Engineer: The target is a dehydrogenase from Bacterioplanes sanyensis, possibly just one domain of it, and the binder is a nanobody.

Target sequence: MSYVLTSRTQYHVELLQQLQQRLQKASEVVPAATLEALEEIIVALQHQQPHAHELGQDWLSTLATHQPQLVPAIERDLFWFFGGSCLHTLTDEEIESFQQLDEQADEAEQAGQPFDRTAVRKALLSR

Starting nanobody: DVQLQASGGGSVQAGGSLRLSCVASQNIFEKNVSGWYRQVPGSQRERVALIHGGSTDYAGSVEGRFTISRDNAKNSIYLQMNNLKPEDSAVYYCRAYYGQVYWGQGTQVTVSS

Folding the sequences together gives this model.
């Protein structure tokens, strides 16, 4: 197991990469600066840079404020992952589910057990 | 199991300040989302402020006037409320997640014009 990225961080990097693909297909309505900033966040997370979460938090909160038409294209997980002012976008029920998801992930890690984040997420958020 | 005790409410004139405190029976605030909610009779509770790790979020109606903070050594979160308005009058509740959701008992804030 690599010490470069946690499985939690790797999962969210994949969500950001999927978001990047969706936004690139909509390039006529997405400013180039928005796409450049998203690439910076992905790279910062992949290199475990200490400012990566601040970059993502600022990016998402600014995007939710100034380009709310793009919010439906963004997985809710990312608002939880970056936290802070991004939590404004989430309902209390979503926050509870994501907190529970991370607790179950932590429990599995402490037990040395595999954790299927996609499957557990689906079960918790469909409630 | 986990107990949350909210305090610091009272009556003030508009423009005044109050500081709410919420003390937990054990260390739950450091790694878990927590915050302050308020309720006016006949309405649903509304989210006022959240704190999670080193980051905060506020309802638009209180941003710039209210500040949430945490003191891990005292197992406490706080809400500093400045420039209070009559529409801030409500019962204020602290809320925290720790395996499940816990609510403190409310503390009344009354702001007279």
């Amino acid at each position: 197991m690599s010490y470069v990225l946690t499985s939690r961080t790797q999962y969210h990097v994949e969500l950001l990469q999927q978001l990047q693909q969706r936004l690139q297909k909509a390039s006529e309505v997405v400013p180039a600066a928005t796409l450049e900033a998203l690439e910076e966040i992905i790279v910062a997370l992949q290199h475990q840079q200490p400012h990566a979460h601040e970059l993502g938090q600022d990016w998402l909160s600014t995007l939710a404020t100034h380009q709310p038409q793009l919010v439906p294209a963004i997985e809710r997980d990312l608002f939880w992952f970056f936290g802070g002012s991004c939590l404004h976008t989430l309902t209390d029920e979503e926050i509870e589910s994501f907190q529970q998801l991370d607790e179950q992930a932590d429990e599995a890690e402490q037990a040395g057990q595999p954790f299927d984040r996609t499957a557990v997420r689906k079960a918790l958020l469909s409630r | 199991d986990v107990q949350l005790q909210a305090s610091g409410g009272g009556s003030v004139q508009a423009g005044g300040s109050l500081r709410l405190s919420c003390v937990a029976s054990q260390n739950i605030f450091e790694k878990n989302v927590s915050g302050w909610y308020r309720q006016v009779p006949g309405s649903q509770r509304e989210r006022v402020a959240l704190i999670h790790g080193g980051s905060t979020d506020y309802a638009g109606s209180v941003e710039g006037r209210f500040t949430i903070s945490r003191d891990n050594a005292k197992n406490s979160i706080y809400l500093q409320m400045n420039n209070l308005k009559p529409e801030d009058s409500a019962v204020y509740y602290c809320r925290a997640y720790y395996g499940q959701v816990y609510w403190g008992q409310g503390t009344q804030v009354t702001v007279s014009s």

Where does the nanobody sit?

Analyst: On a mostly helical surface combining the target's hydrophobic Trp80, Leu87 and Ile95 with its acidic Asp92, Glu96 and Glu103. Numbering is sequential along each chain, with no antibody scheme. All structures and outcomes here are inferred from computer predictions, not measured. Each step is compared with the parent sequence, the best design up to that point.

Engineer: The first substitution is Tyr97 to Lys, in the binder's CDR3. The tyrosine rests against the target's Gln99, Gln100 and Glu103, and hydrogen-bonds to Glu103. Does this leave binding intact?

Analyst: No, predicted binding is greatly impaired. The nanobody adopts a different pose, with Lys97 against the target's Trp80 and Phe81, bonding to their backbone near the like-charged Arg8. The ring probably helps hold the original orientation.

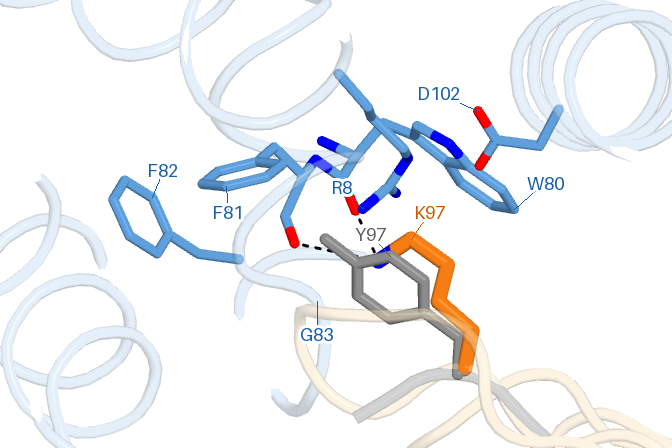
Tyr97 to Lys near the target's Arg8, Trp80 and Phe81, with the parent laid onto the variant's pose, the old side chain gray, the new orange and target residues blue. Here and below, any dashes link polar atoms that lie close in one sampled model; the description keeps to bonds found in a majority of the models.

Engineer: Take Asn32 to Asp, Tyr97 to Trp and Val101 to Ile together. Besides Tyr97's contacts, Asn32 in CDR1 hydrogen-bonds to the target's Gln99, and Val101 in CDR3 leans on its Glu96. Would this bind better or worse?

Analyst: Far worse, by prediction, with no reliable placement on the target. Added negative charge or bulk could be responsible, but no substitution can be singled out.

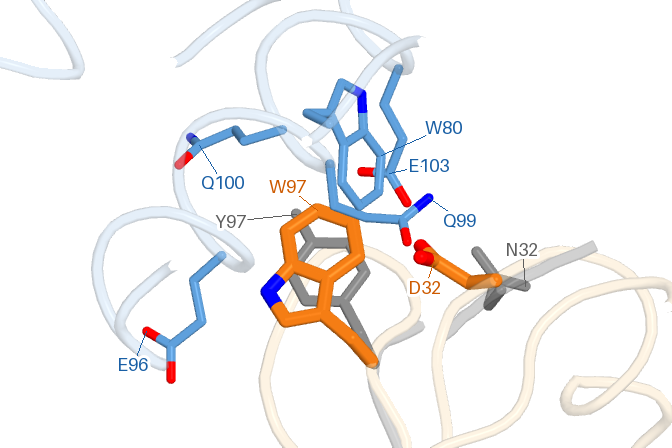
Tyr97 to Trp and Asn32 to Asp, overlaid on the parent's pose by the target's Gln99, Gln100 and Glu103.

Engineer: Is Tyr97 to Arg, replacing the ring beside the target's Glu103, harmful or helpful?

Analyst: Very harmful, the prediction suggests, and the pose becomes uncertain. As with lysine, positive charge near an acid apparently cannot replace the tyrosine's flat packing surface.

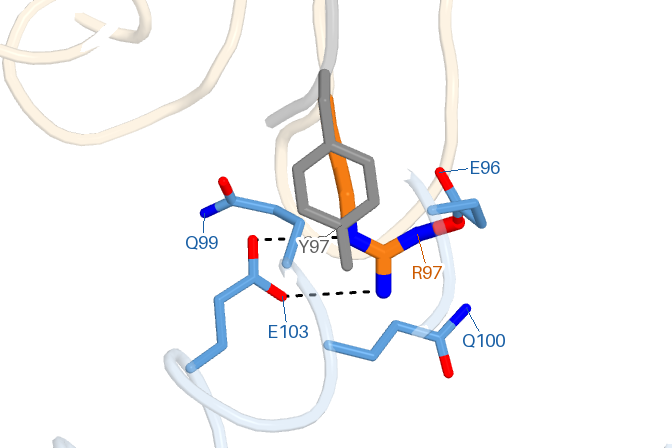
Tyr97 to Arg beside the target's Glu96, Gln99, Gln100 and Glu103.

Engineer: Would Thr56 to Ser help or hurt? This CDR2 threonine only grazes the target's Gly84 and Ser85.

Analyst: Neither, really, in the model. Serine grazes the same residues, so the methyl group seems to contribute little. The parent keeps Thr56.

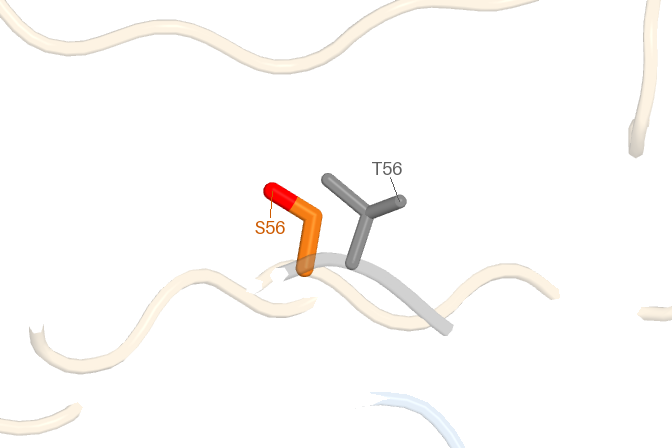
Thr56 to Ser, with no target residue near enough to draw.

Engineer: Val33 in CDR1 sits against the target's Ile95, and its backbone hydrogen-bonds to Gln99. Is the Val33 to Asp version a better binder?

Analyst: No, it is predicted to be much poorer, and finds no dependable pose. A carboxylate is probably costly to bury against a hydrophobic side chain.

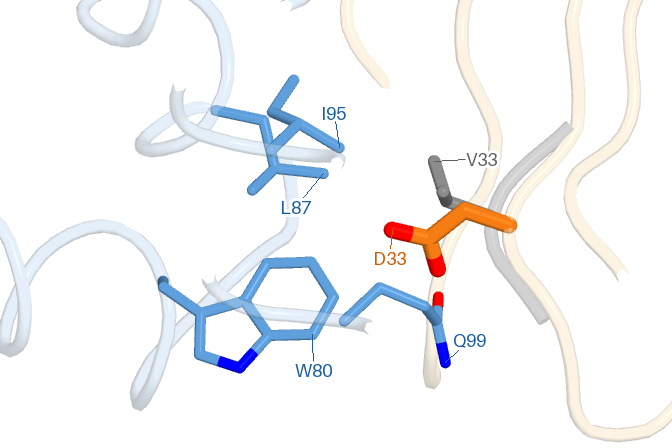
Val33 to Asp, overlaid on the parent's pose near the target's Trp80, Leu87, Ile95 and Gln99.

Engineer: Summarise the consequence of Tyr58 to Ser, Arg95 to Glu and Tyr97 to Arg. Tyr58 in CDR2 brushes the target's His88, Arg95 in CDR3 touches its Asp92 and forms a salt bridge with Glu96, and Tyr97 lies along that helix.

Analyst: Sharply reduced predicted binding, with no trustworthy arrangement. Glu95 would face acids, but Arg97 alone already causes a large drop, so the charge reversal's share is unknown.

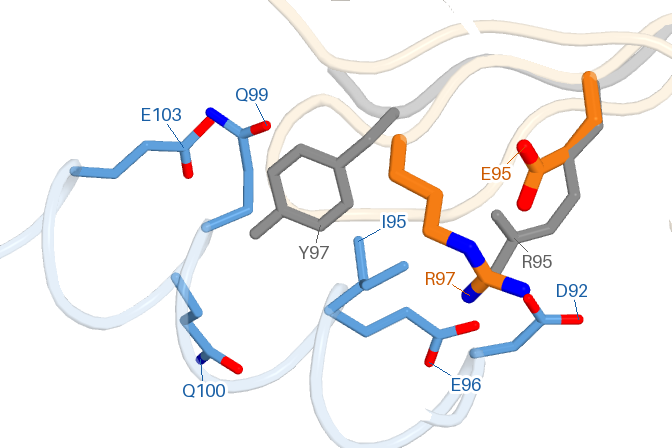
Tyr97 to Arg and Arg95 to Glu, overlaid on the parent's pose by the target's Asp92, Glu96 and Glu103.

Engineer: Do Val33 to Leu, His52 to Leu and Arg95 to Lys together leave binding intact? Val33 meets the target's Ile95, His52 in CDR2 its Trp80, and Arg95 its Asp92 and Glu96.

Analyst: No, computed binding falls a long way and the placement is unresolved. Even conservative substitutions alter shape and reach, though which matters here is unclear.

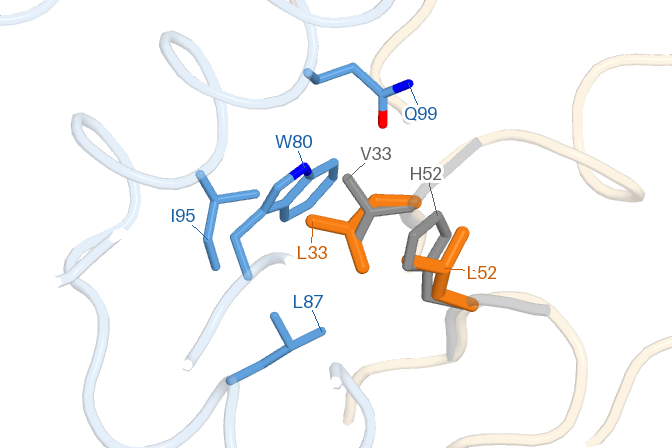
Val33 to Leu and His52 to Leu, overlaid on the parent's pose near the target's Trp80, Leu87 and Ile95.

Engineer: Within CDR2, try His52 to Phe, Ser55 to Thr and Tyr58 to Leu. His52 rests on the target's Trp80, Ser55 skims its Gln57 and Gly84, and Tyr58 skims His88. Better or worse than the parent?

Analyst: Much worse, as modelled, without a settled pose. Position 52 has the closest contact, so losing its polar ring is a suspect, but is not isolated.

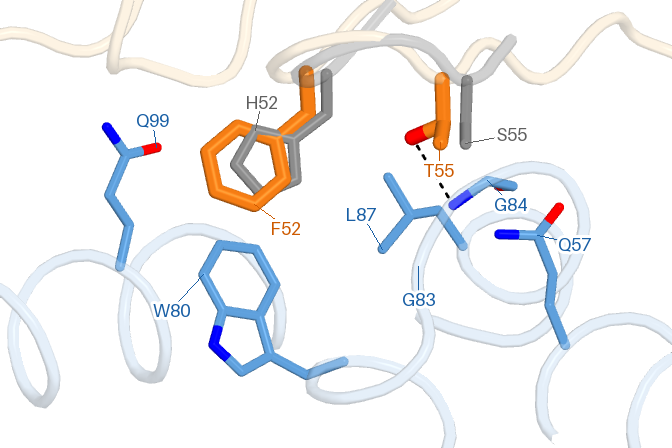
His52 to Phe and Ser55 to Thr near the target's Gln57, Trp80 and Gly84.

Engineer: Leu50 in CDR2 nestles against the target's Leu87. Is Leu50 to Arg harmful or helpful?

Analyst: Strongly harmful, according to the prediction, with no convincing pose. A long, charged side chain likely disrupts the hydrophobic pairing.

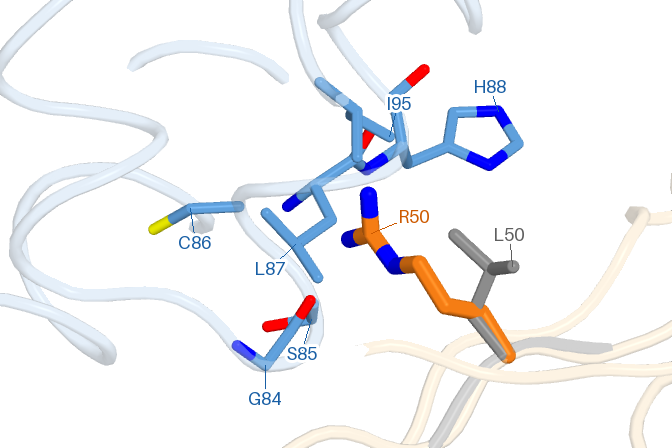
Leu50 to Arg, overlaid on the parent's pose near the target's Leu87, His88 and Ile95.

Engineer: Would His52 to Lys, at the contact with the target's Trp80, help or hurt?

Analyst: Help, the model predicts, so Lys52 enters the parent sequence. It lies against the target's Trp80 and Leu87 and hydrogen-bonds to Trp80's backbone. That combination of carbon chain and donor tip apparently outweighs the nearby positive charge of Arg8. The binder's Val33 also gains Trp80, Ser55 bonds to Gly84's backbone, and Tyr97 reaches Glu96. Hydrogen bonds from the binder's Arg47 to His88 and Tyr97 to Glu103 are lost.

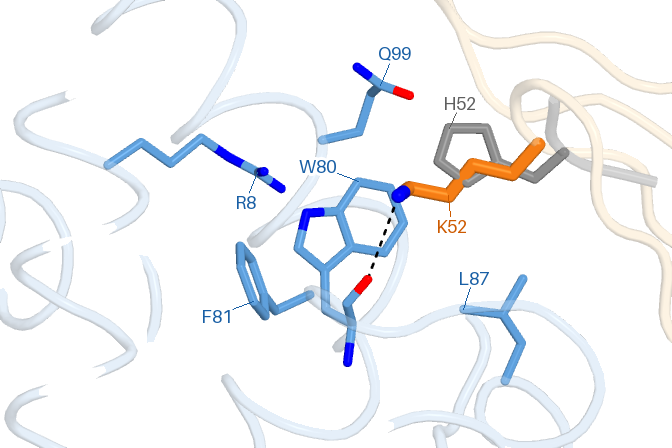
His52 to Lys among the target's Arg8, Trp80, Phe81 and Leu87.

Engineer: Now Ala59 to Leu, Tyr98 to Pro and Gly99 to Arg. Ala59 in CDR2 lightly touches the target's His88. In CDR3, Tyr98 grazes its Glu103 and Gly99 bonds to that acid through the backbone. Is this a better binder?

Analyst: No, it is predicted to be poorer. Leu59 has no consistent contact, and Pro98 and Arg99 merely skim Glu103. Tyr97 gains a bond to the target's Asp92, while Val101 leaves Glu96. Proline may reshape the loop, but that is not tested separately.

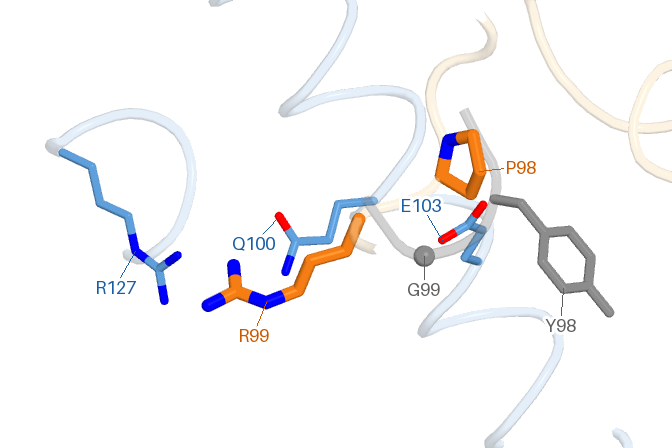
Tyr98 to Pro and Gly99 to Arg near the target's Gln100, Glu103 and Arg127.

Engineer: Asp57 in CDR2 touches the target's Ser85 and His88, hydrogen-bonding to the histidine's side chain and backbone. What is the consequence of Asp57 to Tyr?

Analyst: Essentially unaltered predicted binding. Tyr57 rests on His88 without those bonds, and Lys52 loses touch with Leu87. Ring packing may compensate. Asp57 stays.

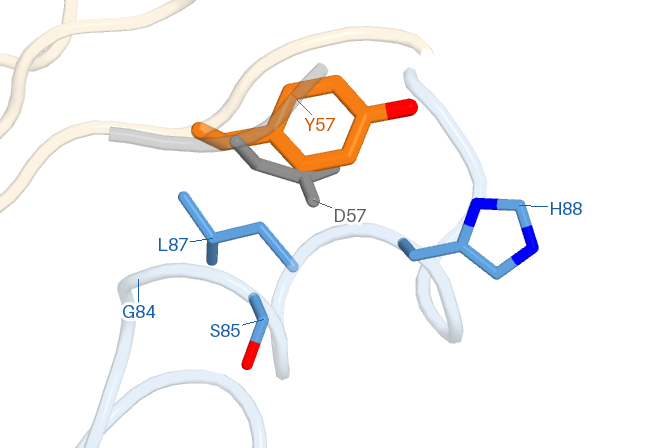
Asp57 to Tyr beside the target's Gly84, Ser85 and His88.

Engineer: Does Tyr58 to Met, at the faint contact with the target's His88, leave binding intact?

Analyst: Yes, virtually untouched in the prediction. Methionine is equally peripheral, which probably explains the tolerance, although Tyr97 slips off the target's Glu96. It is not carried forward.

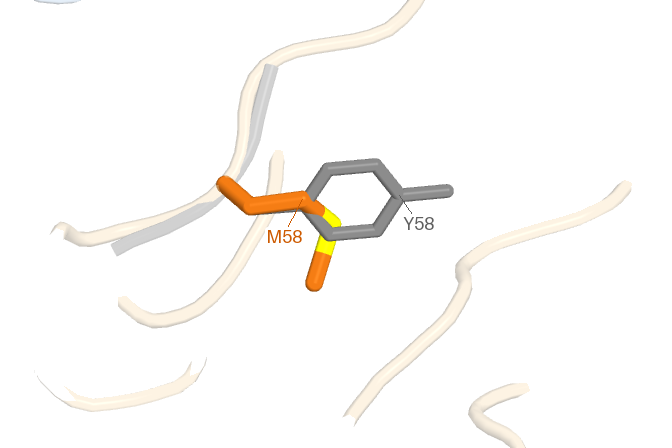
Tyr58 to Met, with no target residue within drawing distance.

Engineer: Val33 now contacts the target's Trp80, Ile95 and Gln99, keeping its backbone bond. Would Val33 to Gln bind better or worse?

Analyst: It is expected to bind far worse, and cannot be placed with confidence. Together with aspartate, this suggests the spot needs a compact, nonpolar side chain.

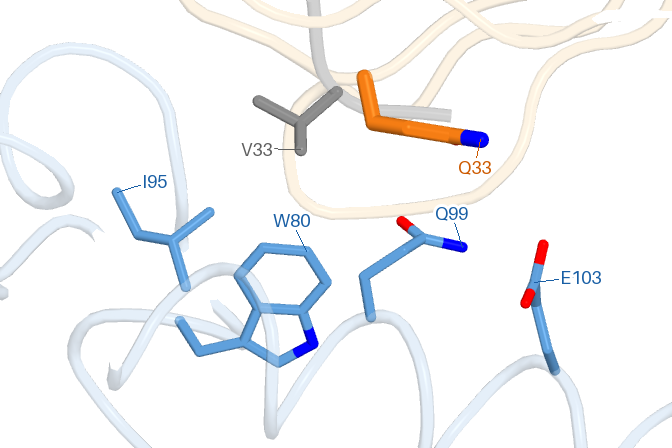
Val33 to Gln near the target's Trp80, Ile95 and Gln99.

Engineer: Is Lys52 to Met harmful or helpful? The lysine lies on the target's Trp80 and Leu87 and bonds to Trp80's backbone, near Arg8.

Analyst: Very harmful, in the computed result. Methionine still touches Trp80, but loses the bond and Leu87. The binder's Ser55 bond to Gly84 goes, as do Asn32's packing with Gln99 and Tyr97's with Glu96, though Tyr97 regains its Glu103 bond. Methionine has similar length without the amine, so the donor seems important.

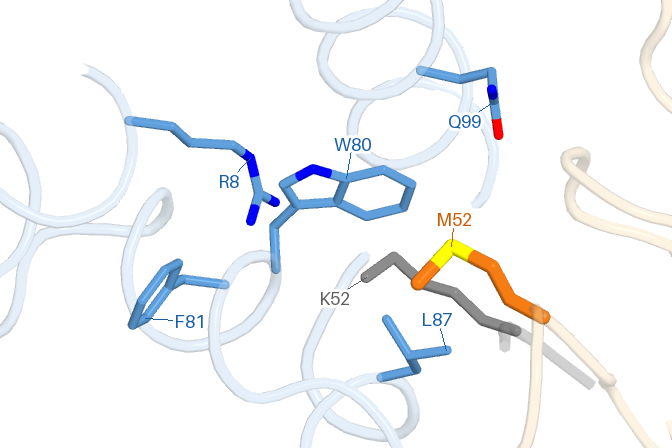
Lys52 to Met among the target's Arg8, Trp80 and Leu87.

Engineer: Would Tyr98 to Arg help or hurt? The tyrosine only brushes the target's Glu103.

Analyst: It is predicted to help, and joins the parent sequence. Arg98 also only brushes Glu103, so the contacts do not explain the gain. Longer-range attraction to the acidic helix is possible.

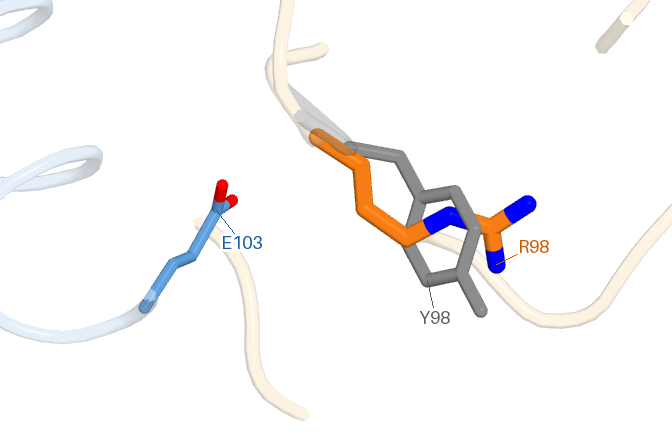
Tyr98 to Arg beside the target's Glu103.

Engineer: Combine Ser55 to Thr, Tyr58 to Leu and Gly99 to Arg. Ser55 bonds to the target's Gly84 backbone, Tyr58 skims its His88, and Gly99's backbone bonds to Glu103. Is this version a better binder?

Analyst: Yes, it is the better predicted binder, and all three are kept. Thr55, Leu58 and Arg99 preserve those contacts, and Arg99 adds a salt bridge to the target's Glu107, while Asn32 stops packing against Gln99. The bridge is a plausible cause, but is not isolated. Each substitution also appears in an earlier losing combination, so context evidently matters.

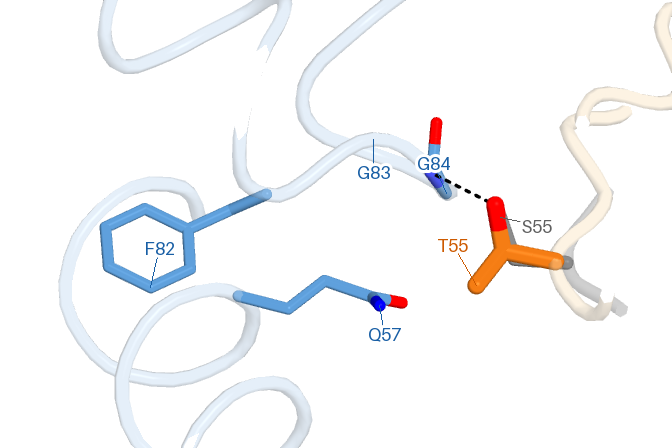
Ser55 to Thr near the target's Gln57, Phe82, Gly83 and Gly84.

Engineer: Which design is best overall?

Analyst: That one, carrying Lys52, Thr55, Leu58, Arg98 and Arg99. It is predicted to bind far better than the start, with a confidently modelled interface.

Final sequence: DVQLQASGGGSVQAGGSLRLSCVASQNIFEKNVSGWYRQVPGSQRERVALIKGGTTDLAGSVEGRFTISRDNAKNSIYLQMNNLKPEDSAVYYCRAYRRQVYWGQGTQVTVSS

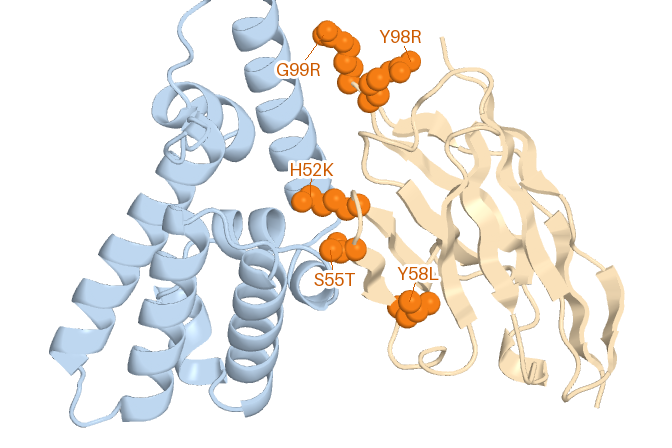
The final complex, with the target pale blue, the binder pale orange and side chains that differ from the start as orange spheres.

Engineer: So what does this target want from a binder?

Analyst: The predictions favor compact hydrophobic residues, the binder's Val33 and Leu50, against the target's patch of Trp80, Leu87 and Ile95. Beside them, Lys52 supplies both packing and a donor to the target's backbone. Tyr97 provides a ring along the target's Glu96, Gln99 and Gln100.

Around that core they favor positive charge facing the target's acids: Arg95 at Glu96, Arg99 at Glu107 and Arg98 near Glu103. The binder's framework Tyr37 and Arg47 engage Asp92, though neither is varied. Binder positions 56, 57 and 58 tolerate the substitutions tried.

They argue against polar or charged side chains at binder position 33, arginine at 50, removing the donor at 52, and trading Tyr97 for a basic residue. Positive charge appears useful where it preserves the core packing.